# Minibinder replacements against a Pseudoalteromonas copper(I)-binding protein

The starting design is a 70-residue minibinder, a short strand followed by three helices, set against a copper(I)-binding protein from Pseudoalteromonas. All structures and binding outcomes here come from computer prediction rather than measurement.

Target sequence: MKFIALCLTFFIFNINSALAHTLIIDAQVRAFIPGTSSSVAYFTLENDTKDMRTLVGAEIKGVGRVEIHQHEFIDGMMKMSQLTMLDIAPFSQIKFRPGGLHLMLFEPTKLIKAGETTILKLHFFKGESISIQANIVKLGQE

Starting binder: MEFYIPKELFEALEEAISDFKTVKEVVKFVNDLFDELVKKYGLNEKERKIADYPKDWMLQALLDEWVERQ

Backbone model:
């Protein structure tokens, strides 16, 4: 009985830890098009915690500079902006997709080859960074 | 940092590239457009580098729209 109770206690503790995460889903990095100096990345960011999470930066292996960008249509204008922070509400998700939120990629330090993978890392204010393997894709495969 | 483009201007650019058959044509169009703007306004090397940001931003937005129309 004592061994079973200890195993159950350990199991319950590990289950609770696994349920409190921020997740990167379907991460895709566009290969740099010849003749261009920039590219983009898309993913879904899910905050499966009770706390607001604030995205403050990103890194992609093989890319020298990554910025958080947004496109919006406002009052007859297209607004193109770089964000220094992005809040994700508790138990919410935000989609980085064409025509909206995206990562802008500059200054590749390696060949970013479609069909291969890389590492996307996201940085949060007063929180742990998270990483995932991202697929490198051609324009339109996102 | 922020840039604003009239919606009508962006839509005119979308229409201008709508008949292009390759991504290379879209890239060339945007590069040529910004080269003309650099020439028209006499931008020096520093100003030219600053202009690369809105060029890169516009290129990616136009590529997304061009793909949707294919």

The binder's strand pairs with target M78, M80 and Q82 through backbone hydrogen bonds. Its third helix lies across the target's sheet, with binder Y53, D56, W57, Q60 and D64 facing it, while binder V23, L63, W66 and V67 gather around target L139 in a loop.

Each variant is compared with the reference, the best design up to that point, which is initially the starting design. Residues belong to the binder unless labelled as the target's.

## V27→N and D56→N

V27 rests against target T36. D56 hydrogen-bonds to target S37 and touches target S38 and F106. Predicted outcome: a loss of affinity.

N27 still meets target T36, but N56 moves its hydrogen bond to target S38, and both it and Y53 leave target F106. Uncovering that aromatic ring may be the cost, although the polar replacement at 27 could also contribute.

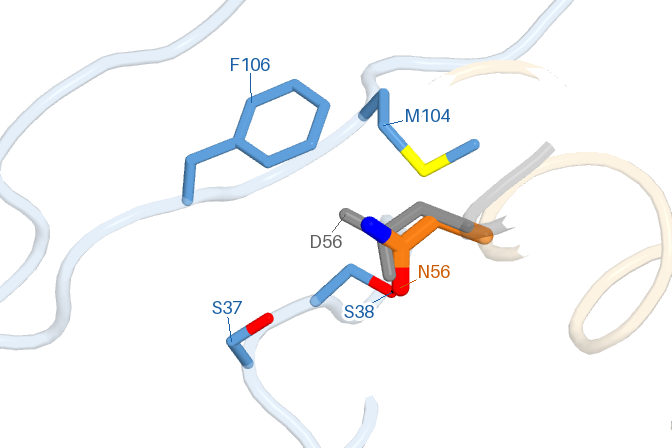
D56→N beside target S37, S38 and F106, with the old side chain gray, the new one orange and target residues blue. Dashes in these pictures mark polar contacts in a single prediction; the description keeps to bonds found in a majority of the models.

## F3→H and Y4→S

F3 pairs through its backbone with target M80, and Y4 lies against target M77 and K79. With both replacements installed, the binder is predicted to be equivalent to the reference.

H3 and S4 keep those contacts, though I5 slips off target M80. Strand pairing uses main-chain atoms, which probably explains why both rings can be exchanged.

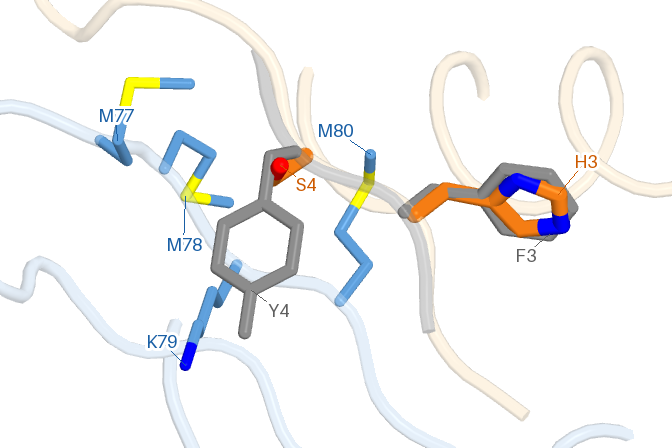
F3→H and Y4→S alongside target M77, M78, K79 and M80.

## P6→M and Y53→E

P6 touches target M77, and Y53 sits against target F106. With this pair in place, the modelled binder appears to fall far short of the reference.

E53 keeps target F106 and forms a salt bridge with target R65, but also puts its negative charge near target E67. M6 only grazes target M80, and the strand loses its backbone bonds to target M80 and Q82, along with E2's salt bridge to target K79. Charge repulsion and a strand loosened by losing its rigid proline are both plausible causes.

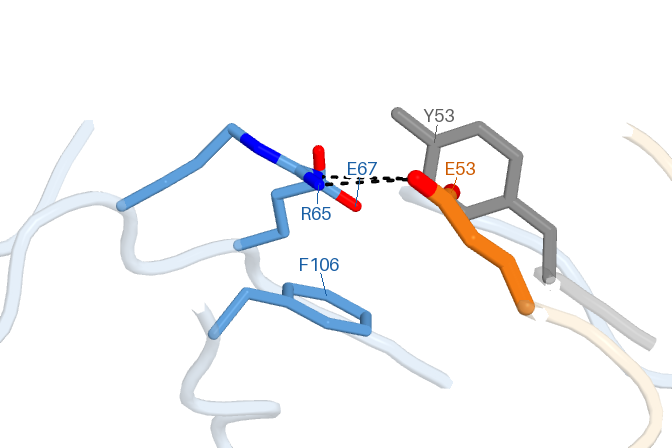
Y53→E among target R65, E67 and F106.

## F3→W and W66→Y

F3 makes its backbone bond to target M80, while W66 leans on target L139. The prediction for this variant is essentially no change in affinity.

W3 keeps the bond and adds side-chain contact with target M80, while Y66 has no lasting hold on the target. Either both changes matter little, or a gain offsets a loss.

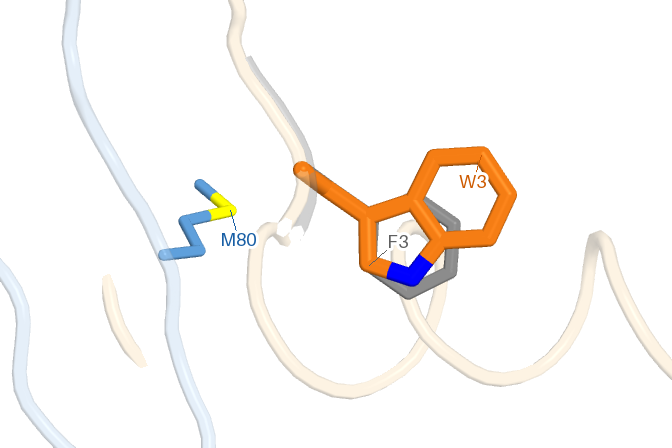
F3→W next to target M80.

## K7→Q and W57→M

K7 touches target F73 and G76, with a backbone bond to the latter. W57 covers target H69, M80, S81 and Q82. With these installed, the design is expected to prove a superior binder.

Q7 reproduces the lysine's contacts. M57 gives up target Q82 but keeps the others, and Y53 now reaches target H69. A flexible methionine may fit here better than a broad, rigid indole and let Y53 settle, though removing the charge at 7 could help too. Both replacements enter the reference.

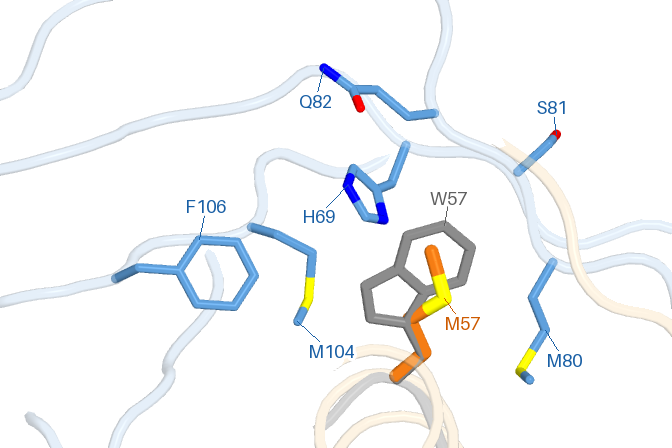
W57→M near target H69, M80, S81 and Q82.

## Y4→K and M57→Y

Y4 contacts target M77 and K79, and M57 contacts target H69, M80 and S81. With the two replaced, the binder appears in the model to underperform the reference.

Y57 hydrogen-bonds to target H69 and trades target S81 for M104, while Y53 loses touch with target E67. As with tryptophan, a ring at 57 may crowd its neighbour. However, K4 also leaves target M77 and places a positive charge beside target K79, so the cause is uncertain.

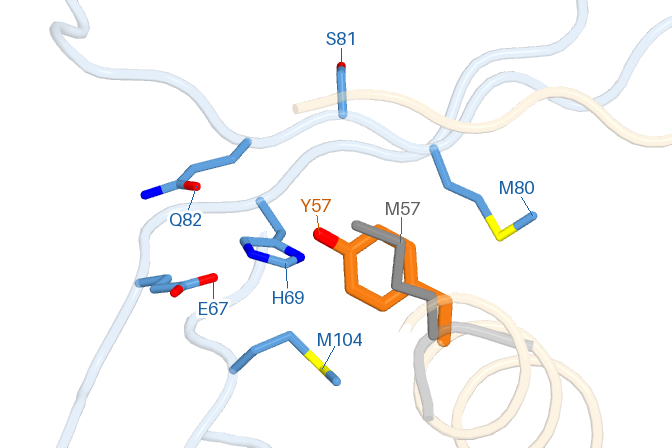
M57→Y surrounded by target E67, H69, M80, S81 and M104.

## M58→I and D64→E

M58 only brushes target M80. D64 forms a salt bridge with target R30, hydrogen-bonds to target Y42 and touches target P98. Predicted outcome: a gain of affinity.

I58 sits properly against target M80. The longer E64 keeps the hydrogen bond and the proline contact, and now also lies against target Y42. It loses the salt bridge and approaches the negative target E142, so closer nonpolar packing, at either position or both, seems to outweigh less favorable charges. Both replacements join the reference.

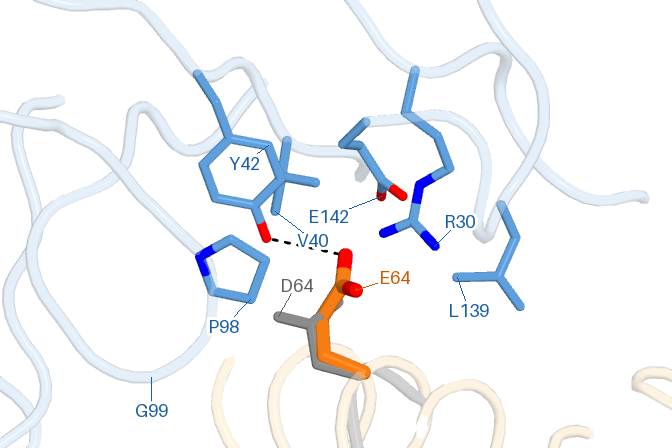
D64→E with target R30, Y42, P98 and E142.

## F3→I and V67→A

F3 pairs with target M80, and V67 touches target L139 and G140. With both installed, the binder should, by prediction, be on a par with the reference.

I3 preserves the backbone bond, again suggesting that position 3 needs no particular side chain. A67 reaches only target L139, and F10 loses a contact it has with target F73 in the reference. Both lost contacts look peripheral.

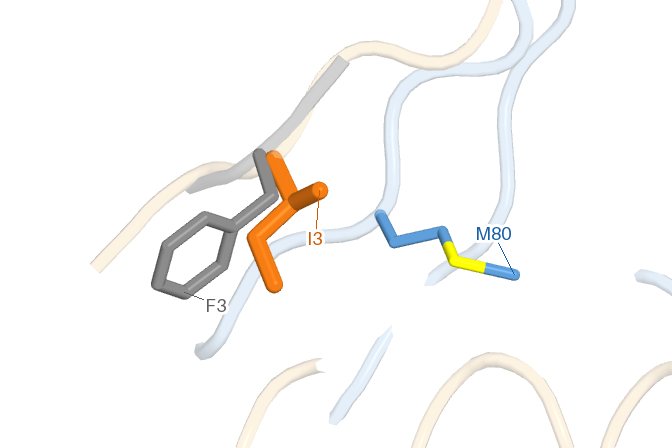
F3→I beside target M80.

## V23→P and V38→A

V23 lies against target I33 and L139, whereas V38 has no regular partner on the target. With these changes in place, the modelled binder appears to match the reference.

P23 retains only target L139, and A38 stays clear of the interface. Proline often disrupts a helix, but it may be tolerated here because 23 lies near the helix's start.

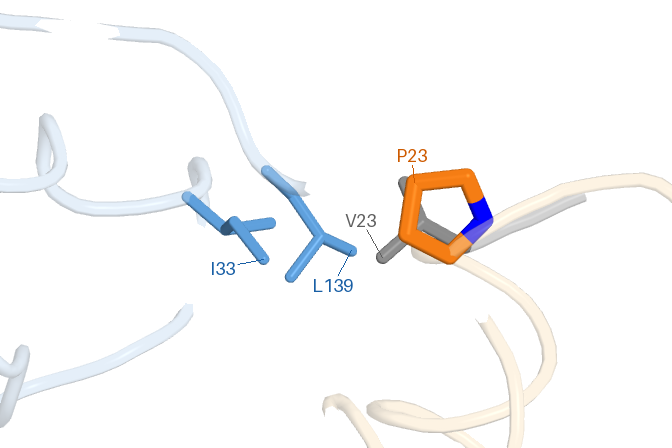
V23→P by target I33 and L139.

## Y41→F and V67→A

Y41 is away from the interface, and V67 meets target L139 and G140. The computed result is no appreciable change in affinity.

F41 also stays off the target, and A67 again keeps just target L139. A methyl group seems sufficient at this end of the helix.

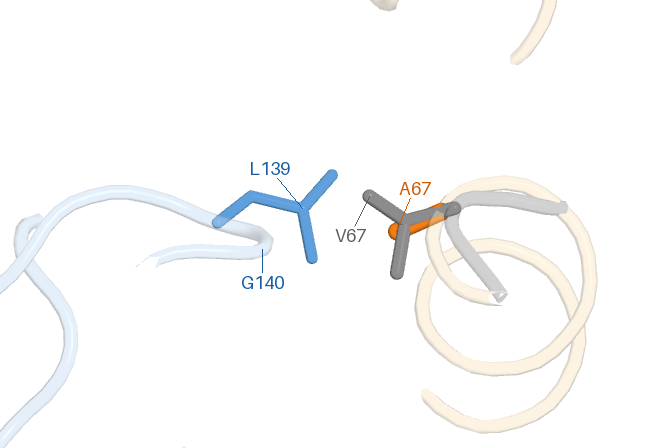
V67→A facing target L139 and G140.

## I5→V and E68→K

I5 meets target M78 with both a backbone bond and its side chain. E68 makes no consistent target contact. With this pair installed, the design is predicted to prove an equivalent binder.

V5 keeps the bond but loses the side-chain contact, and F10 and V23 drift from target F73 and L139, respectively. Valine suits a strand, which probably preserves the pairing, while K68 engages nothing despite the charge reversal.

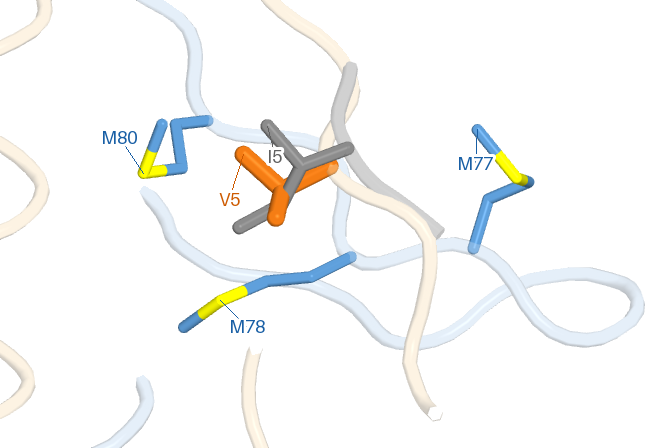
I5→V along target M77, M78 and M80.

## I5→V and I17→V

I5 pairs with and touches target M78, while I17, in the first helix, lies outside the interface. With both shortened, the binder appears in the prediction to keep level with the reference.

V5 again holds only the backbone bond, F10 leaves target F73, and V17 remains off the target. The repeat supports the idea that the main chain does most of the work at 5.

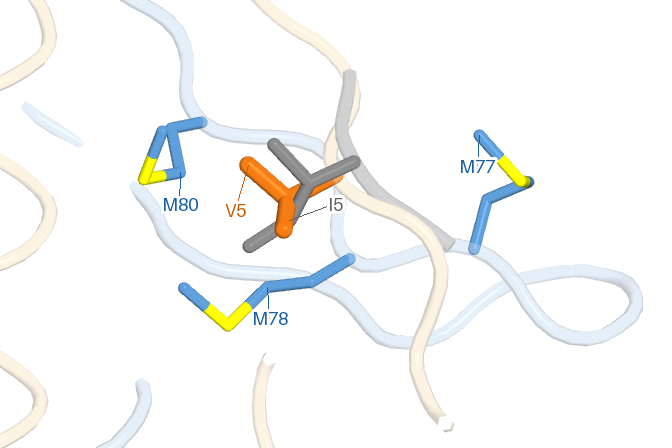
I5→V next to target M77, M78 and M80.

## E15→D and V67→A

E15 has no persistent target contact, and V67 touches target L139 and G140. Predicted outcome: about the same affinity.

D15 keeps its charge and stays out of the interface. A67 loses target G140, and F10 loses target F73. Alanine at 67 has now been tolerated with three different partners, so the valine's extra bulk seems dispensable.

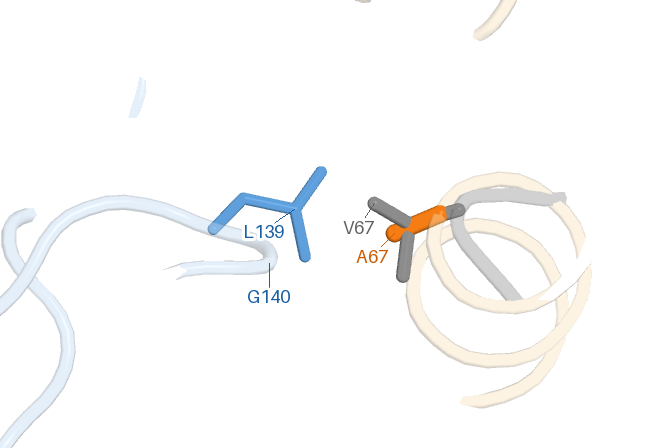
V67→A near target L139 and G140.

## Y53→L and W66→E

In the current reference, Y53 hydrogen-bonds to target E67, H69 and Q82 and rests against target E67, H69 and F106. W66 touches target L139. With these replacements installed, the design is expected to be a far inferior binder.

L53 keeps only target F106, since leucine has no polar group for those bonds. E66 loses its target contact, and E64 shifts off the ring of target Y42 while gaining a bond to the backbone of target G99. Because Y66 also left target L139 without an overall penalty, losing Y53 is the likelier cause, though the new charge at 66 may add to it.

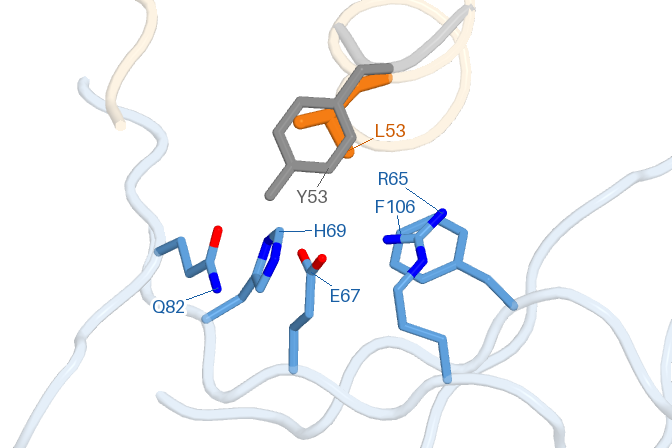
Y53→L amid target E67, H69, Q82 and F106.

## E2→W and Q60→K

E2 touches target K79 and S81, forming a salt bridge with the lysine. Q60 hydrogen-bonds to target R30 and to both the side chain and backbone of target S38, and lies over target S39, V40 and M104. With both replaced, the modelled binder appears to trail the reference by a wide margin.

W2 keeps its neighbours but loses the salt bridge. K60 stays against target V40 and M104 and bonds to target H102, abandoning the original hydrogen bonds. Glutamine's amide both donates and accepts, whereas lysine only donates and brings positive charge toward target R30. That probably explains much of the drop, although the replacements are not tested separately.

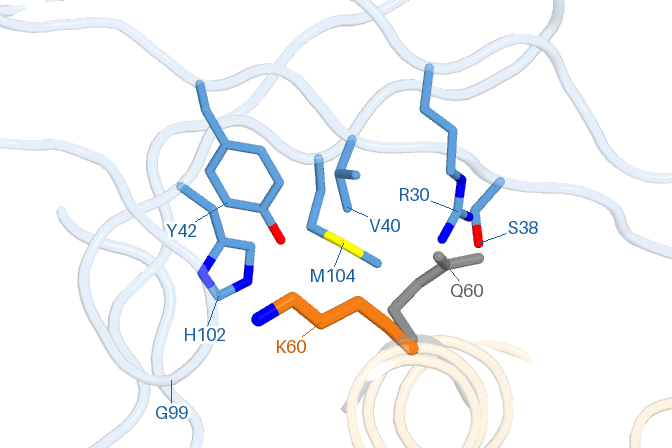
Q60→K among target R30, S38, V40, H102 and M104.

## M57→A and L63→R

M57 spans target H69, M80 and S81, and L63 nestles against target I33 and L139. The prediction for this pair is a large loss of affinity.

A57 reaches only target M80, and Y53 loses its bond to target E67. R63 bonds to the backbone of target S38 and still touches target L139, but leaves target I33. Alanine probably leaves a gap, while arginine puts charge into a hydrophobic patch, and either could account for the result.

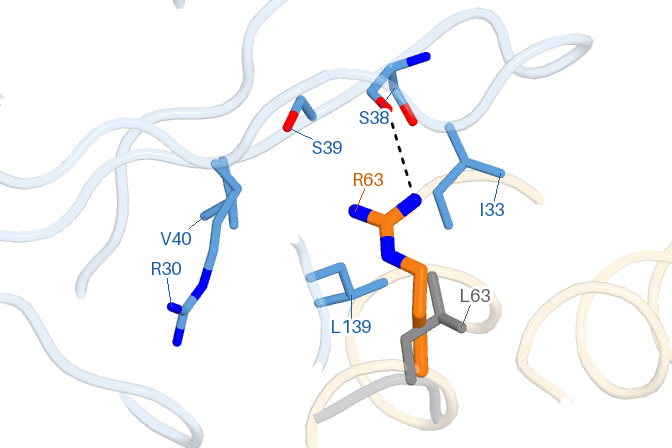
L63→R beside target I33, S38 and L139.

## The resulting design

The best design carries K7→Q, W57→M, M58→I and D64→E. It is predicted to bind far better than the starting design, and its interface is modelled with confidence.

Final binder: MEFYIPQELFEALEEAISDFKTVKEVVKFVNDLFDELVKKYGLNEKERKIADYPKDMILQALLEEWVERQ

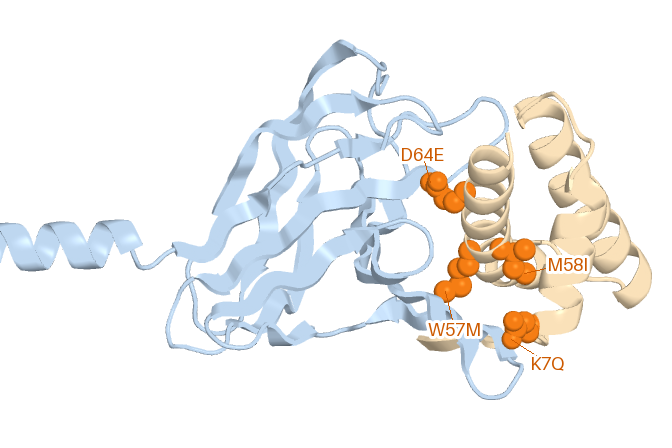
The whole final complex, with the target pale blue, the binder pale orange and side chains that differ from the start shown as orange spheres.

## What this target wants from a binder

The predictions favor a strand paired with target M78, M80 and Q82, next to a helix that fits closely over the sheet. Since every variant combines two replacements, the preferences at single positions are inferences.

On that helix, the favored side chains are tyrosine at 53, offering a ring and a hydroxyl around target E67, H69 and F106, and glutamine at 60, bonding to target R30 and S38. Methionine at 57 and isoleucine at 58 suit target M80, and leucine at 63 suits target I33 and L139. Aspartate at 56 and glutamate at 64 supply hydrogen bonds to target S37 and Y42.

Positions 3, 4, 5, 23 and 67 tolerate some change, but P6 and the E2 salt bridge are safer kept. The predictions argue against breaking the strand pairing, replacing Y53, putting a ring or a very small side chain at 57, and introducing positive charge at 60 or 63.